A protein surface that mixes oily side chains with charges and amides poses an awkward chemical problem. A binder has to cover the oily parts while offering new partners to any polar groups it takes away from water. Our target, a GGDEF domain-containing protein from Blastococcus sp. BMG 8361, presents such a mixture across helices, strands and loops. All the structures here are computed, so take every effect on binding as a prediction rather than a measurement.

Here is the target: MRNTVLRDDRGRPYAVGCVGIDVTDDRRREAQLHLQAQTDLLTGIANRGALFDELRARLADGDGCALLFCDLDQFKIVNDRYGHAVGDALLAETARRMAELGGPGDLVARFGGDEFVILSQGRSQHELAALADRVDEAVRRPWTGPRGPLSVGVSIGIAVASPGDDADELIGRADRAMYGAKSHPHRHGGPPRRADHAGD

And here is the starting minibinder, 88 residues long: SHYFRLPGKMPRTREERLAFLGLADRIVRVFREKFEGDEEQQAKLDRVEELRDRMAAAVEAGNRGKAANLFFQIMALLILLIIALLRR

The predicted pose of the binder on its target:
Amino acid sequence: MRNTVLRDDRGRPYAVGCVGIDVTDDRRREAQLHLQAQTDLLTGIANRGALFDELRARLADGDGCALLFCDLDQFKIVNDRYGHAVGDALLAETARRMAELGGPGDLVARFGGDEFVILSQGRSQHELAALADRVDEAVRRPWTGPRGPLSVGVSIGIAVASPGDDADELIGRADRAMYGAKSHPHRHGGPPRRADHAGD
Amino acid sequence: SHYFRLPGKMPRTREERLAFLGLADRIVRVFREKFEGDEEQQAKLDRVEELRDRMAAAVEAGNRGKAANLFFQIMALLILLIIALLRR
């Protein structure tokens, strides 16, 4: 039997509130497990749902926040050349590297596929640009696999919350900024780096 | 008897984070017995302990972002362990 995350009728994972688990008895059918749909099980970081929950909470509190929307360059090609197991490992390693960069007020999430978001609080514009540079360097740093280093680029868009923004508006601005970065590499302010030497 | 209530939401306060760490410790102790002889699940439990220690350090340092990200890594492993337990 395969492990399966519970999904709604649109295929989206969902949370079933609090999960209470009695592990005293070894009768498998008696434990009622409602998977919490807040964790991306592949990467071990927050999923899209957890991101939106936290973003909505921060916007409701008026605490000022910002997003880095990150998309791995040419990830489909990695899957096509090396297979999905290598692609999955690359996603997990990317998530690990991004999570290590997190400071106070940051949440790292997988938005979907090869898209990641860093939700940040308490950073100035200069600090956000510096974070984007560090993400770019960390992601580009070669991943050492069985056949030698593998490196991917990343496109990053930054958006800062304005008064009255809802979560979709802020995400949309960050996504559009990221899309512009795909057309004009290094727009987030870092100096150009060769892909085969990123993060060294 | 062992009954565990996993959090439905990310912990937001220092007190909630510390409570989660205590919960993780209790789950690991129970699951080590439940998975005696299962090397794969014991490796996951070793990883949970490592991540739990790192999360405790992040909480003490006031690094809420790192604590939050470690929480999700621990939860992913705990969910996989629970699924493995229910499939036995």
């Amino acid at each position: 039997m395969r492990n399966t995350v519970l999904r709604d009728d649109r295929g989206r994972p969902y949370a079933v509130g609090c999960v209470g688990i009695d592990v005293t008895d070894d009768r498998r059918r008696e434990a009622q497990l409602h998977l919490q749909a807040q964790t991306d099980l592949l990467t071990g970081i927050a999923n899209r749902g957890a991101l939106f929950d936290e973003l909505r909470a921060r916007l409701a509190d008026g605490d000022g926040c910002a997003l880095l929307f990150c998309d791995l360059d040419q990830f489909k090609i990695v899957n096509d050349r090396y297979g999905h197991a290598v692609g999955d490992a690359l996603l997990a390693e990317t998530a690990r590297r991004m999570a290590e960069l997190g400071g106070p007020g940051d949440l790292v999430a997988r938005f979907g596929g090869d898209e990641f978001v860093i939700l940040s609080q308490g950073r100035s514009q200069h600090e956000l640009a510096a974070l984007a540079d560090r993400v770019d360097e960390a992601v580009r740093r070669p991943w050492t696999g069985p056949r030698g280093p593998l490196s991917v680029g990343v496109s990053i868009g930054i958006a800062v919350a304005s008064p009255g923004d809802d979560a979709d508006e802020l995400i949309g601005r960050a996504d559009r900024a990221m899309y512009g970065a795909k057309s004009h590499p290094h727009r987030h302010g870092g100096p150009p780096r060769r892909a085969d030497h990123a993060g060294d | 008897s062992h009954y565990f209530r996993l959090p439905g939401k990310m912990p937001r306060t220092r007190e909630e984070r510390l409570a989660f760490l205590g919960l993780a410790d209790r789950i690991v102790r129970v699951f080590r017995e439940k998975f005696e002889g299962d090397e794969e699940q014991q490796a996951k439990l070793d990883r949970v302990e490592e991540l739990r220690d790192r999360m405790a350090a992040a909480v003490e340092a006031g690094n809420r972002g790192k604590a939050a990200n470690l929480f999700f890594q621990i939860m992913a492993l705990l969910i996989l362990l629970i699924i493995a337990l229910l499939r036995r």

At the outset, the binder meets the target mainly through its N-terminal loop and its third helix. Each trial alters the best design so far.

We begin with S1P and L86Q. The binder's S1 grazes target T24, while L86, late in the third helix, lies against A31 and L33. The variant's predicted grip neither tightens nor loosens. The pose shifts, P1 finds no lasting partner, and Q86 settles against target R28. One set of contacts seems to be traded for another of similar worth.

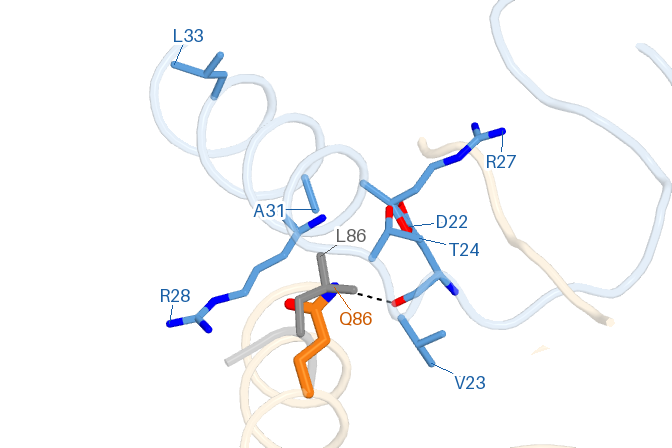
L86Q near target R28, A31 and L33, with the old side chain gray, the new one orange and target residues blue. The close-ups each come from a single predicted structure, whose polar contacts are dashed; some don't hold up in repeat predictions, and the text doesn't count them.

Next come F4Y and F72L. The binder's F4, in the loop, pairs its backbone with target I21 and touches V23. F72, in the third helix, sits among target Q38, T39, I45, A46, A50 and L107. In terms of predicted binding, this is a large step backward. No reliable pose emerges. Leucine may underfill the ring's space, but we cannot separate that from the added hydroxyl at position 4.

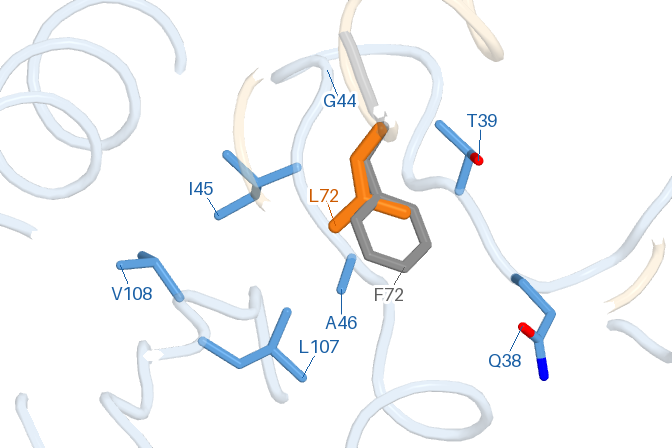
F72L laid onto the earlier pose, with target Q38, T39, I45, A46 and L107.

Now take F4L, at that same loop position beside target I21 and V23, with I79L, where the binder's helix touches target L41. Modelled binding is worse than that of the best design so far. The placement becomes uncertain. Both swaps keep an oily side chain, so shape may matter at either position.

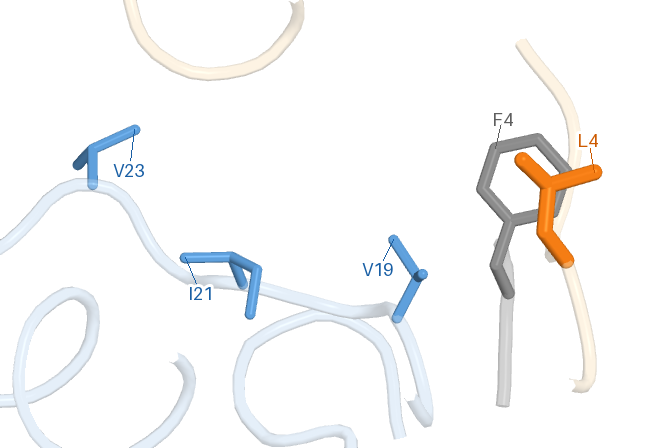
F4L beside target V19, I21 and V23.

The following trial pairs M10D with L80N. The binder's loop residue M10 rests against target E54, and L80, in the helix, brushes N3. Predicted binding after these swaps: sharply reduced. There is no dependable pose to inspect. Aspartate could be repelled by E54, and asparagine is a poorer helix former than leucine, so either might contribute.

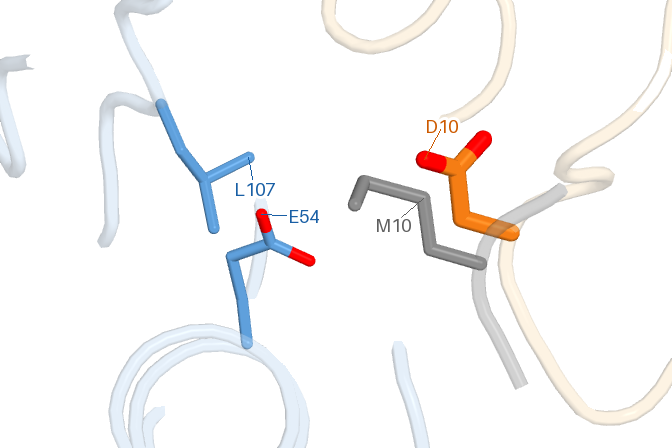
M10D with target E54 and L107.

We turn to L86N alone, replacing the leucine that touches target A31 and L33. Owing to this swap, the modelled complex strengthens, and we carry it forward. N86 hydrogen-bonds to target R28 and Q32. As the pose shifts, binder G65 makes a backbone hydrogen bond with target P104, I79 reaches L35, and I83 meets Q32. The earlier glutamine variant reached R28 without those bonds from position 86, so the shorter amide may be better placed.

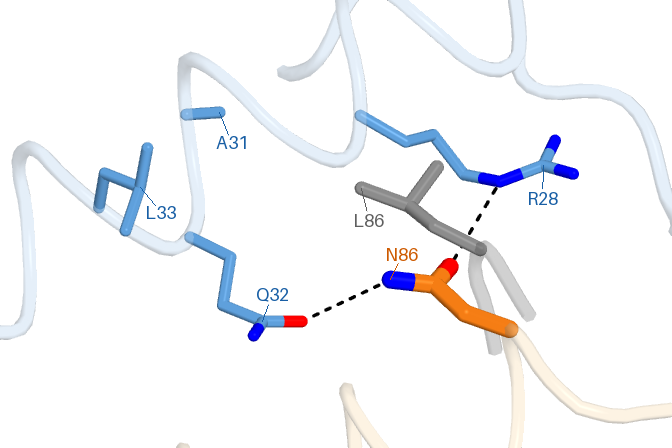
L86N among target R28, A31, Q32 and L33.

F72V, also alone, replaces the binder's ring in the patch around target I45, A46 and L107. The predicted grip loosens greatly, and no convincing pose remains. Here we can assign the effect to one position. Valine is probably too small to span the patch, and its branching is less comfortable in a helix.

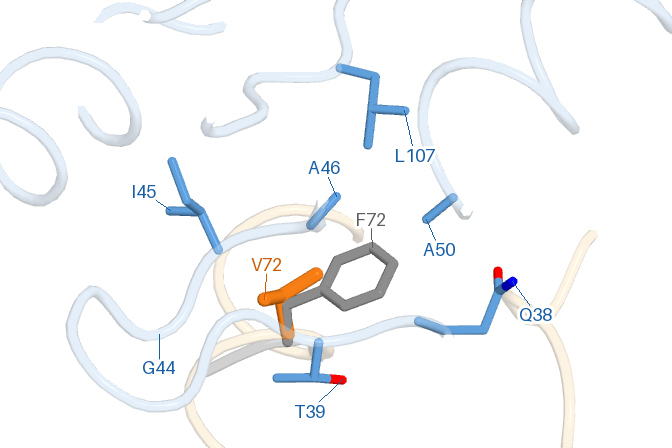
F72V laid onto the earlier pose, among target Q38, T39, I45, A46, A50 and L107.

Consider G8H with N69R. The binder's loop glycine skims target Q38, while N69, in the helix, touches A99 and V108 and hydrogen-bonds to the V108 backbone. For predicted binding, this is a major setback. The pose is unresolved. Both replacements add bulk, so crowding is plausible at either site.

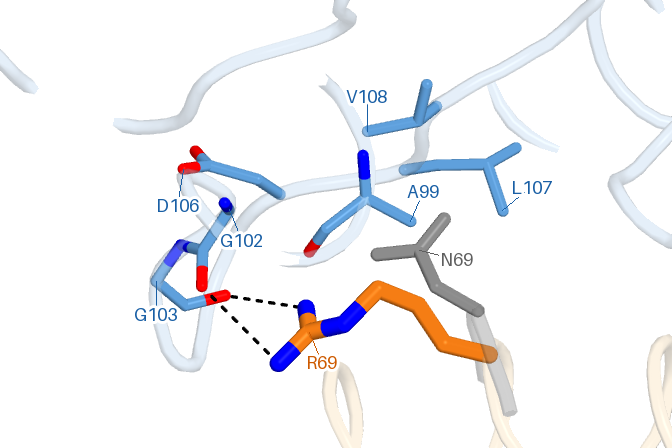
N69R near target A99, D106, L107 and V108.

Then we have L6M and F72Y. The binder's L6 now leans on target L35, and F72 occupies its usual patch. Computed binding is on par with the best design so far, which we retain. Y72 keeps all the ring's partners, suggesting room for a hydroxyl. M6 keeps L35, adds target I21 and pairs its backbone with V19, while the bond between binder G65 and target P104 disappears. These changes may offset each other.

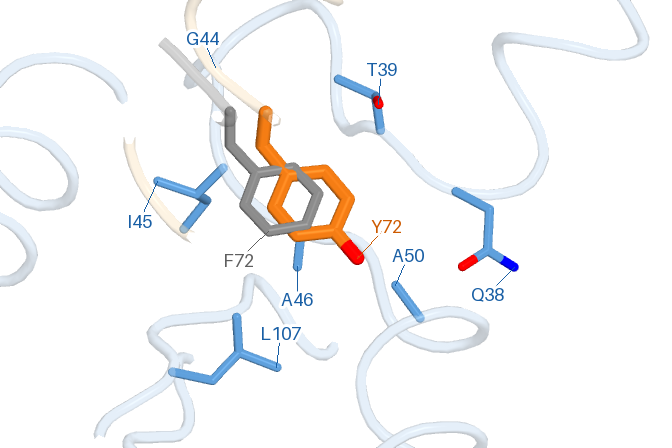
F72Y among target Q38, T39, I45, A46, A50 and L107.

G65E and N69Q both fall in the binder's third helix. G65 bonds through its backbone to target P104, and N69 contacts A99 and V108. Expected binding after the pair: much reduced. No trustworthy pose is found. Where backbones approach so closely, a glutamate may not fit, although this trial alone cannot single it out.

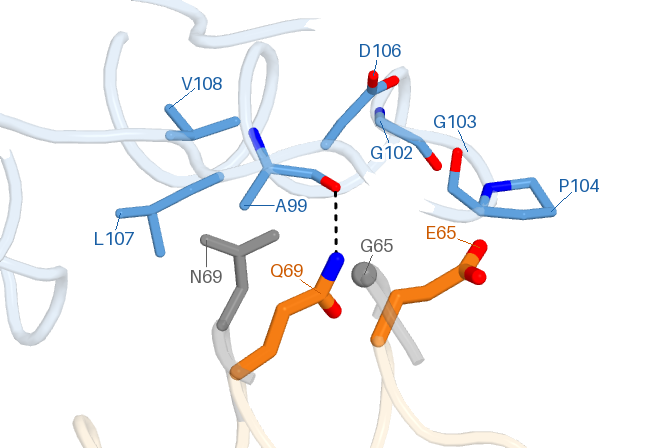
G65E and N69Q near target A99, P104, D106 and V108.

Now N69Q, again replacing the asparagine beside target A99 and V108, comes with P7S, where the binder's proline grazes L35. With these swaps, the modelled complex strengthens greatly, and both stay. In a shifted pose, S7 meets target V16 and binder L80 gains L41, though F72 loses L107 for now. Q69 keeps A99 without the V108 bond. Serine may free the loop to settle differently, but neither swap can claim the credit alone. Since glutamine is tolerated here, G65E becomes the likelier culprit in the previous trial.

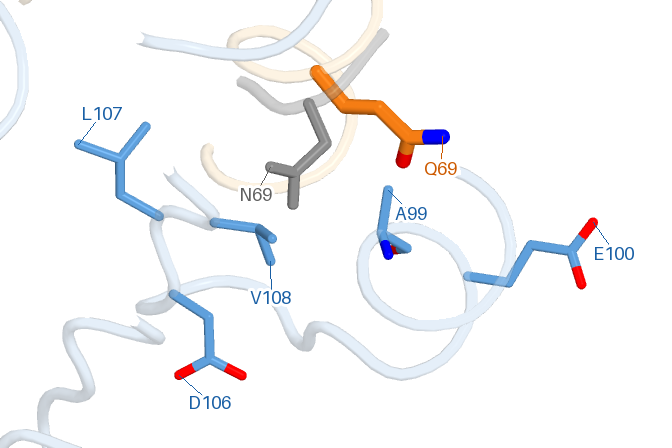
N69Q with target A99, E100, L107 and V108.

Our next pair is R5P and K34D. The binder's R5 lies against target C18, while K34, in the first helix, has no persistent partner at this stage. The predicted grip tightens, and this becomes the best design so far. The pose moves again, bringing P5 against target D9, and D34 stays out of contact. Proline might steady the loop, or the charge reversal might act indirectly; the contacts don't settle it.

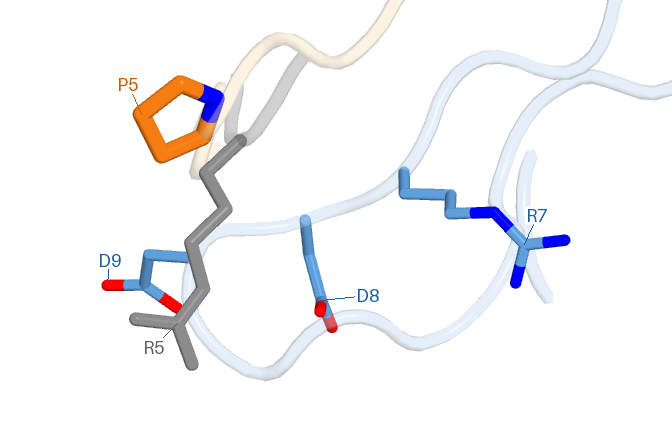
R5P beside target R7, D8 and D9, with the old binder laid onto the new pose.

Q73H changes a binder helix residue that only brushes target G44. In terms of predicted binding, it is neither a gain nor a loss, so glutamine stays. The pose shifts and H73 forms a backbone-to-backbone hydrogen bond with G44. Such a bond needs no particular side chain, which may explain the indifference.

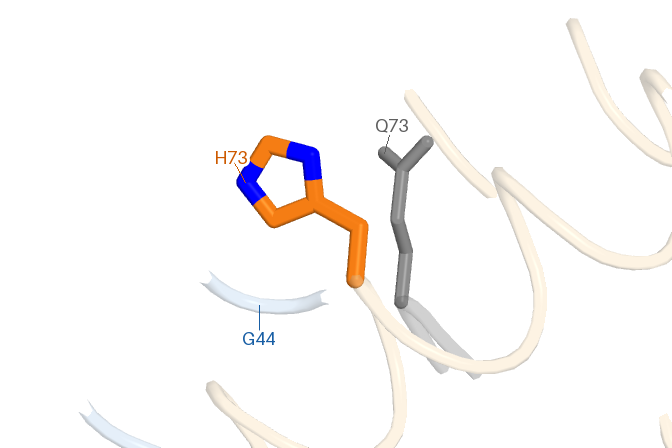
Q73H beside target G44.

We now combine L6M and F72M, replacing the binder's leucine against target L35 and its ring beside I45 and L107. Modelled binding is far worse than that of the best design so far, with no credible pose. L6M was tolerated alongside tyrosine in an earlier background, so suspicion falls on M72. A flexible chain probably cannot replace a broad, rigid ring.

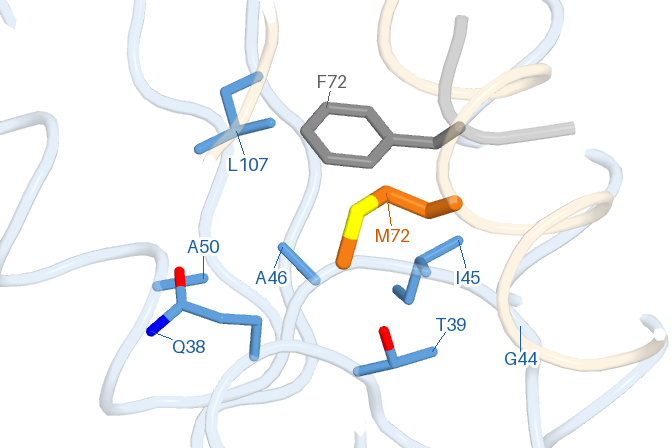
F72M among target Q38, T39, I45, A46, A50 and L107.

Next are Y3H and R64E. The binder's Y3 lies along target D8 and D9, hydrogen-bonding to the D9 backbone. R64, in the third helix, forms a salt bridge with target E54 but also sits near the like-charged R58. Predicted binding after these swaps: reduced. The pose shifts, H3 bonds to the backbone of target C18 instead, and E64 merely skims P104. Losing the tyrosine contacts, the salt bridge or both could account for it.

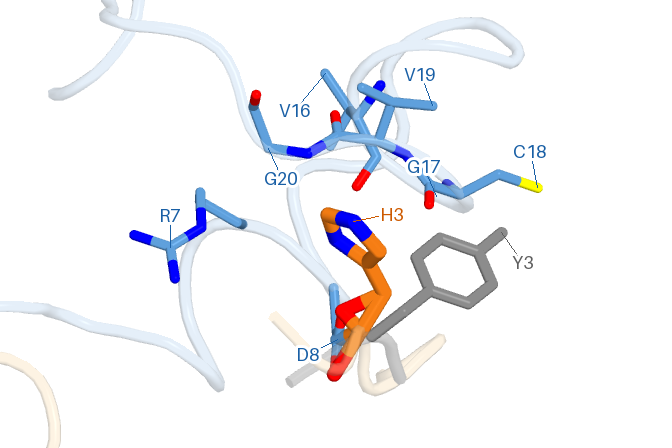
Y3H with target R7, D8, V16, C18 and V19.

G8I and R88Y sit near opposite ends of the binder. G8 lightly touches target L35 and Q38, and R88 grazes R2. With this pair, the computed complex weakens. I8 finds target A15, while Y88 has no stable partner. In the shifted pose, binder R12 gains a salt bridge with target D61 and I82 meets L35, but binder L6 loses L35, and K9 and M10 both lose Q38. The added bulk at position 8 may pry the loop away.

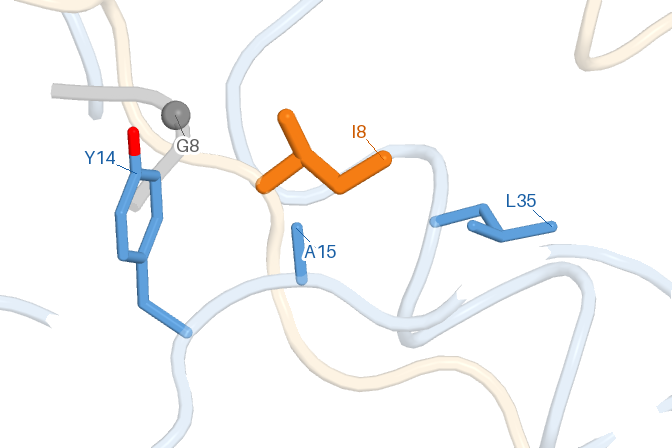
G8I near target Y14, A15 and L35.

G8L and F72L change the binder's glycine beside target L35 and Q38, and its ring in the I45 patch. The predicted grip loosens drastically, leaving no pose we can trust. Either swap could be responsible, since both a larger residue at 8 and a nonaromatic one at 72 have accompanied earlier losses.

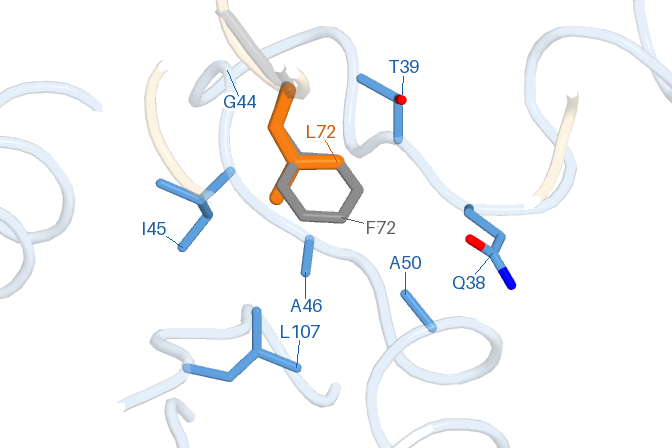
F72L laid onto the earlier pose, with target Q38, T39, I45, A46, A50 and L107.

I83F replaces a binder helix residue in light contact with target Q32, Q36 and L41. For predicted binding, it is neither an advance nor a retreat, and we keep isoleucine. F83 presses against Q32 and L41, and in the shifted pose binder L6 reaches target V16. The closer contact brings no evident benefit.

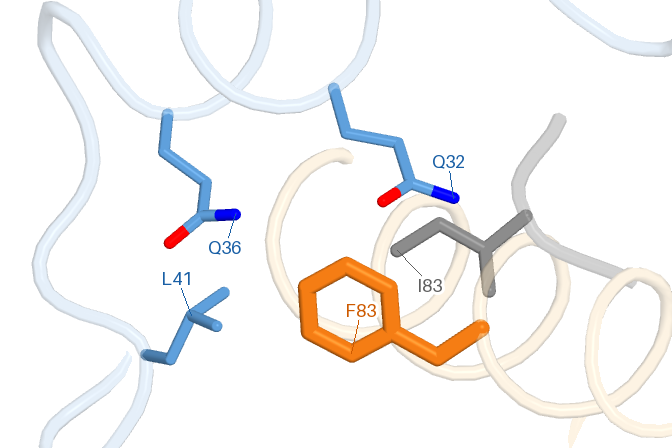
I83F beside target Q32, Q36 and L41.

The best design overall therefore carries R5P, P7S, K34D, N69Q and L86N. It has a confidently modelled interface and is predicted to bind far better than the start.

Here is its sequence: SHYFPLSGKMPRTREERLAFLGLADRIVRVFREDFEGDEEQQAKLDRVEELRDRMAAAVEAGNRGKAAQLFFQIMALLILLIIALNRR

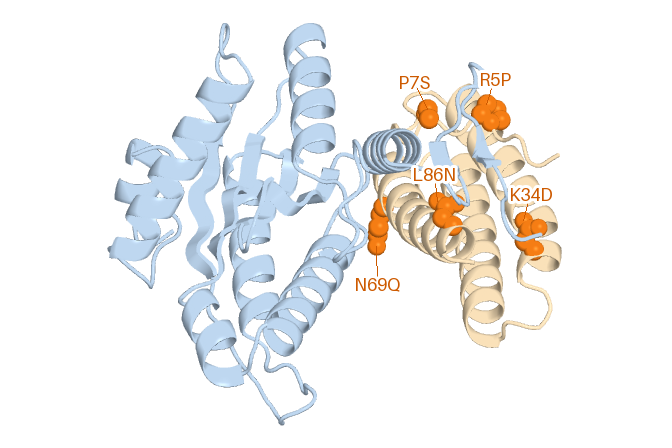
The whole final complex, target pale blue and binder pale orange, with side chains that differ from the start as orange spheres.

So what does this target want? Most clearly, the predictions favor an aromatic ring at binder position 72, against target Q38, T39, I45, A46, A50 and L107. Phenylalanine or tyrosine serves, whereas every variant with valine, leucine or methionine there fares far worse. Along that helix, oily M75, I79 and L80 cover target T39, L35 and L41, and Q69 meets A99. Position 86 favors asparagine near target R28, although its hydrogen bonds do not persist in the final model.

In the binder's loop, the favored design sets Y3 and P5 against target D9, pairs the F4 backbone with target R7, and rests L6 on L35. Binder S7 and M10 make hydrogen bonds involving backbone atoms with target H34 and Q38, while binder R12 and R64 form salt bridges with E54.

With less certainty, because the swaps came in pairs, the predictions favor keeping glycine at binder positions 8 and 65, and avoiding arginine at 69 and acids at 10 and 64, near target E54.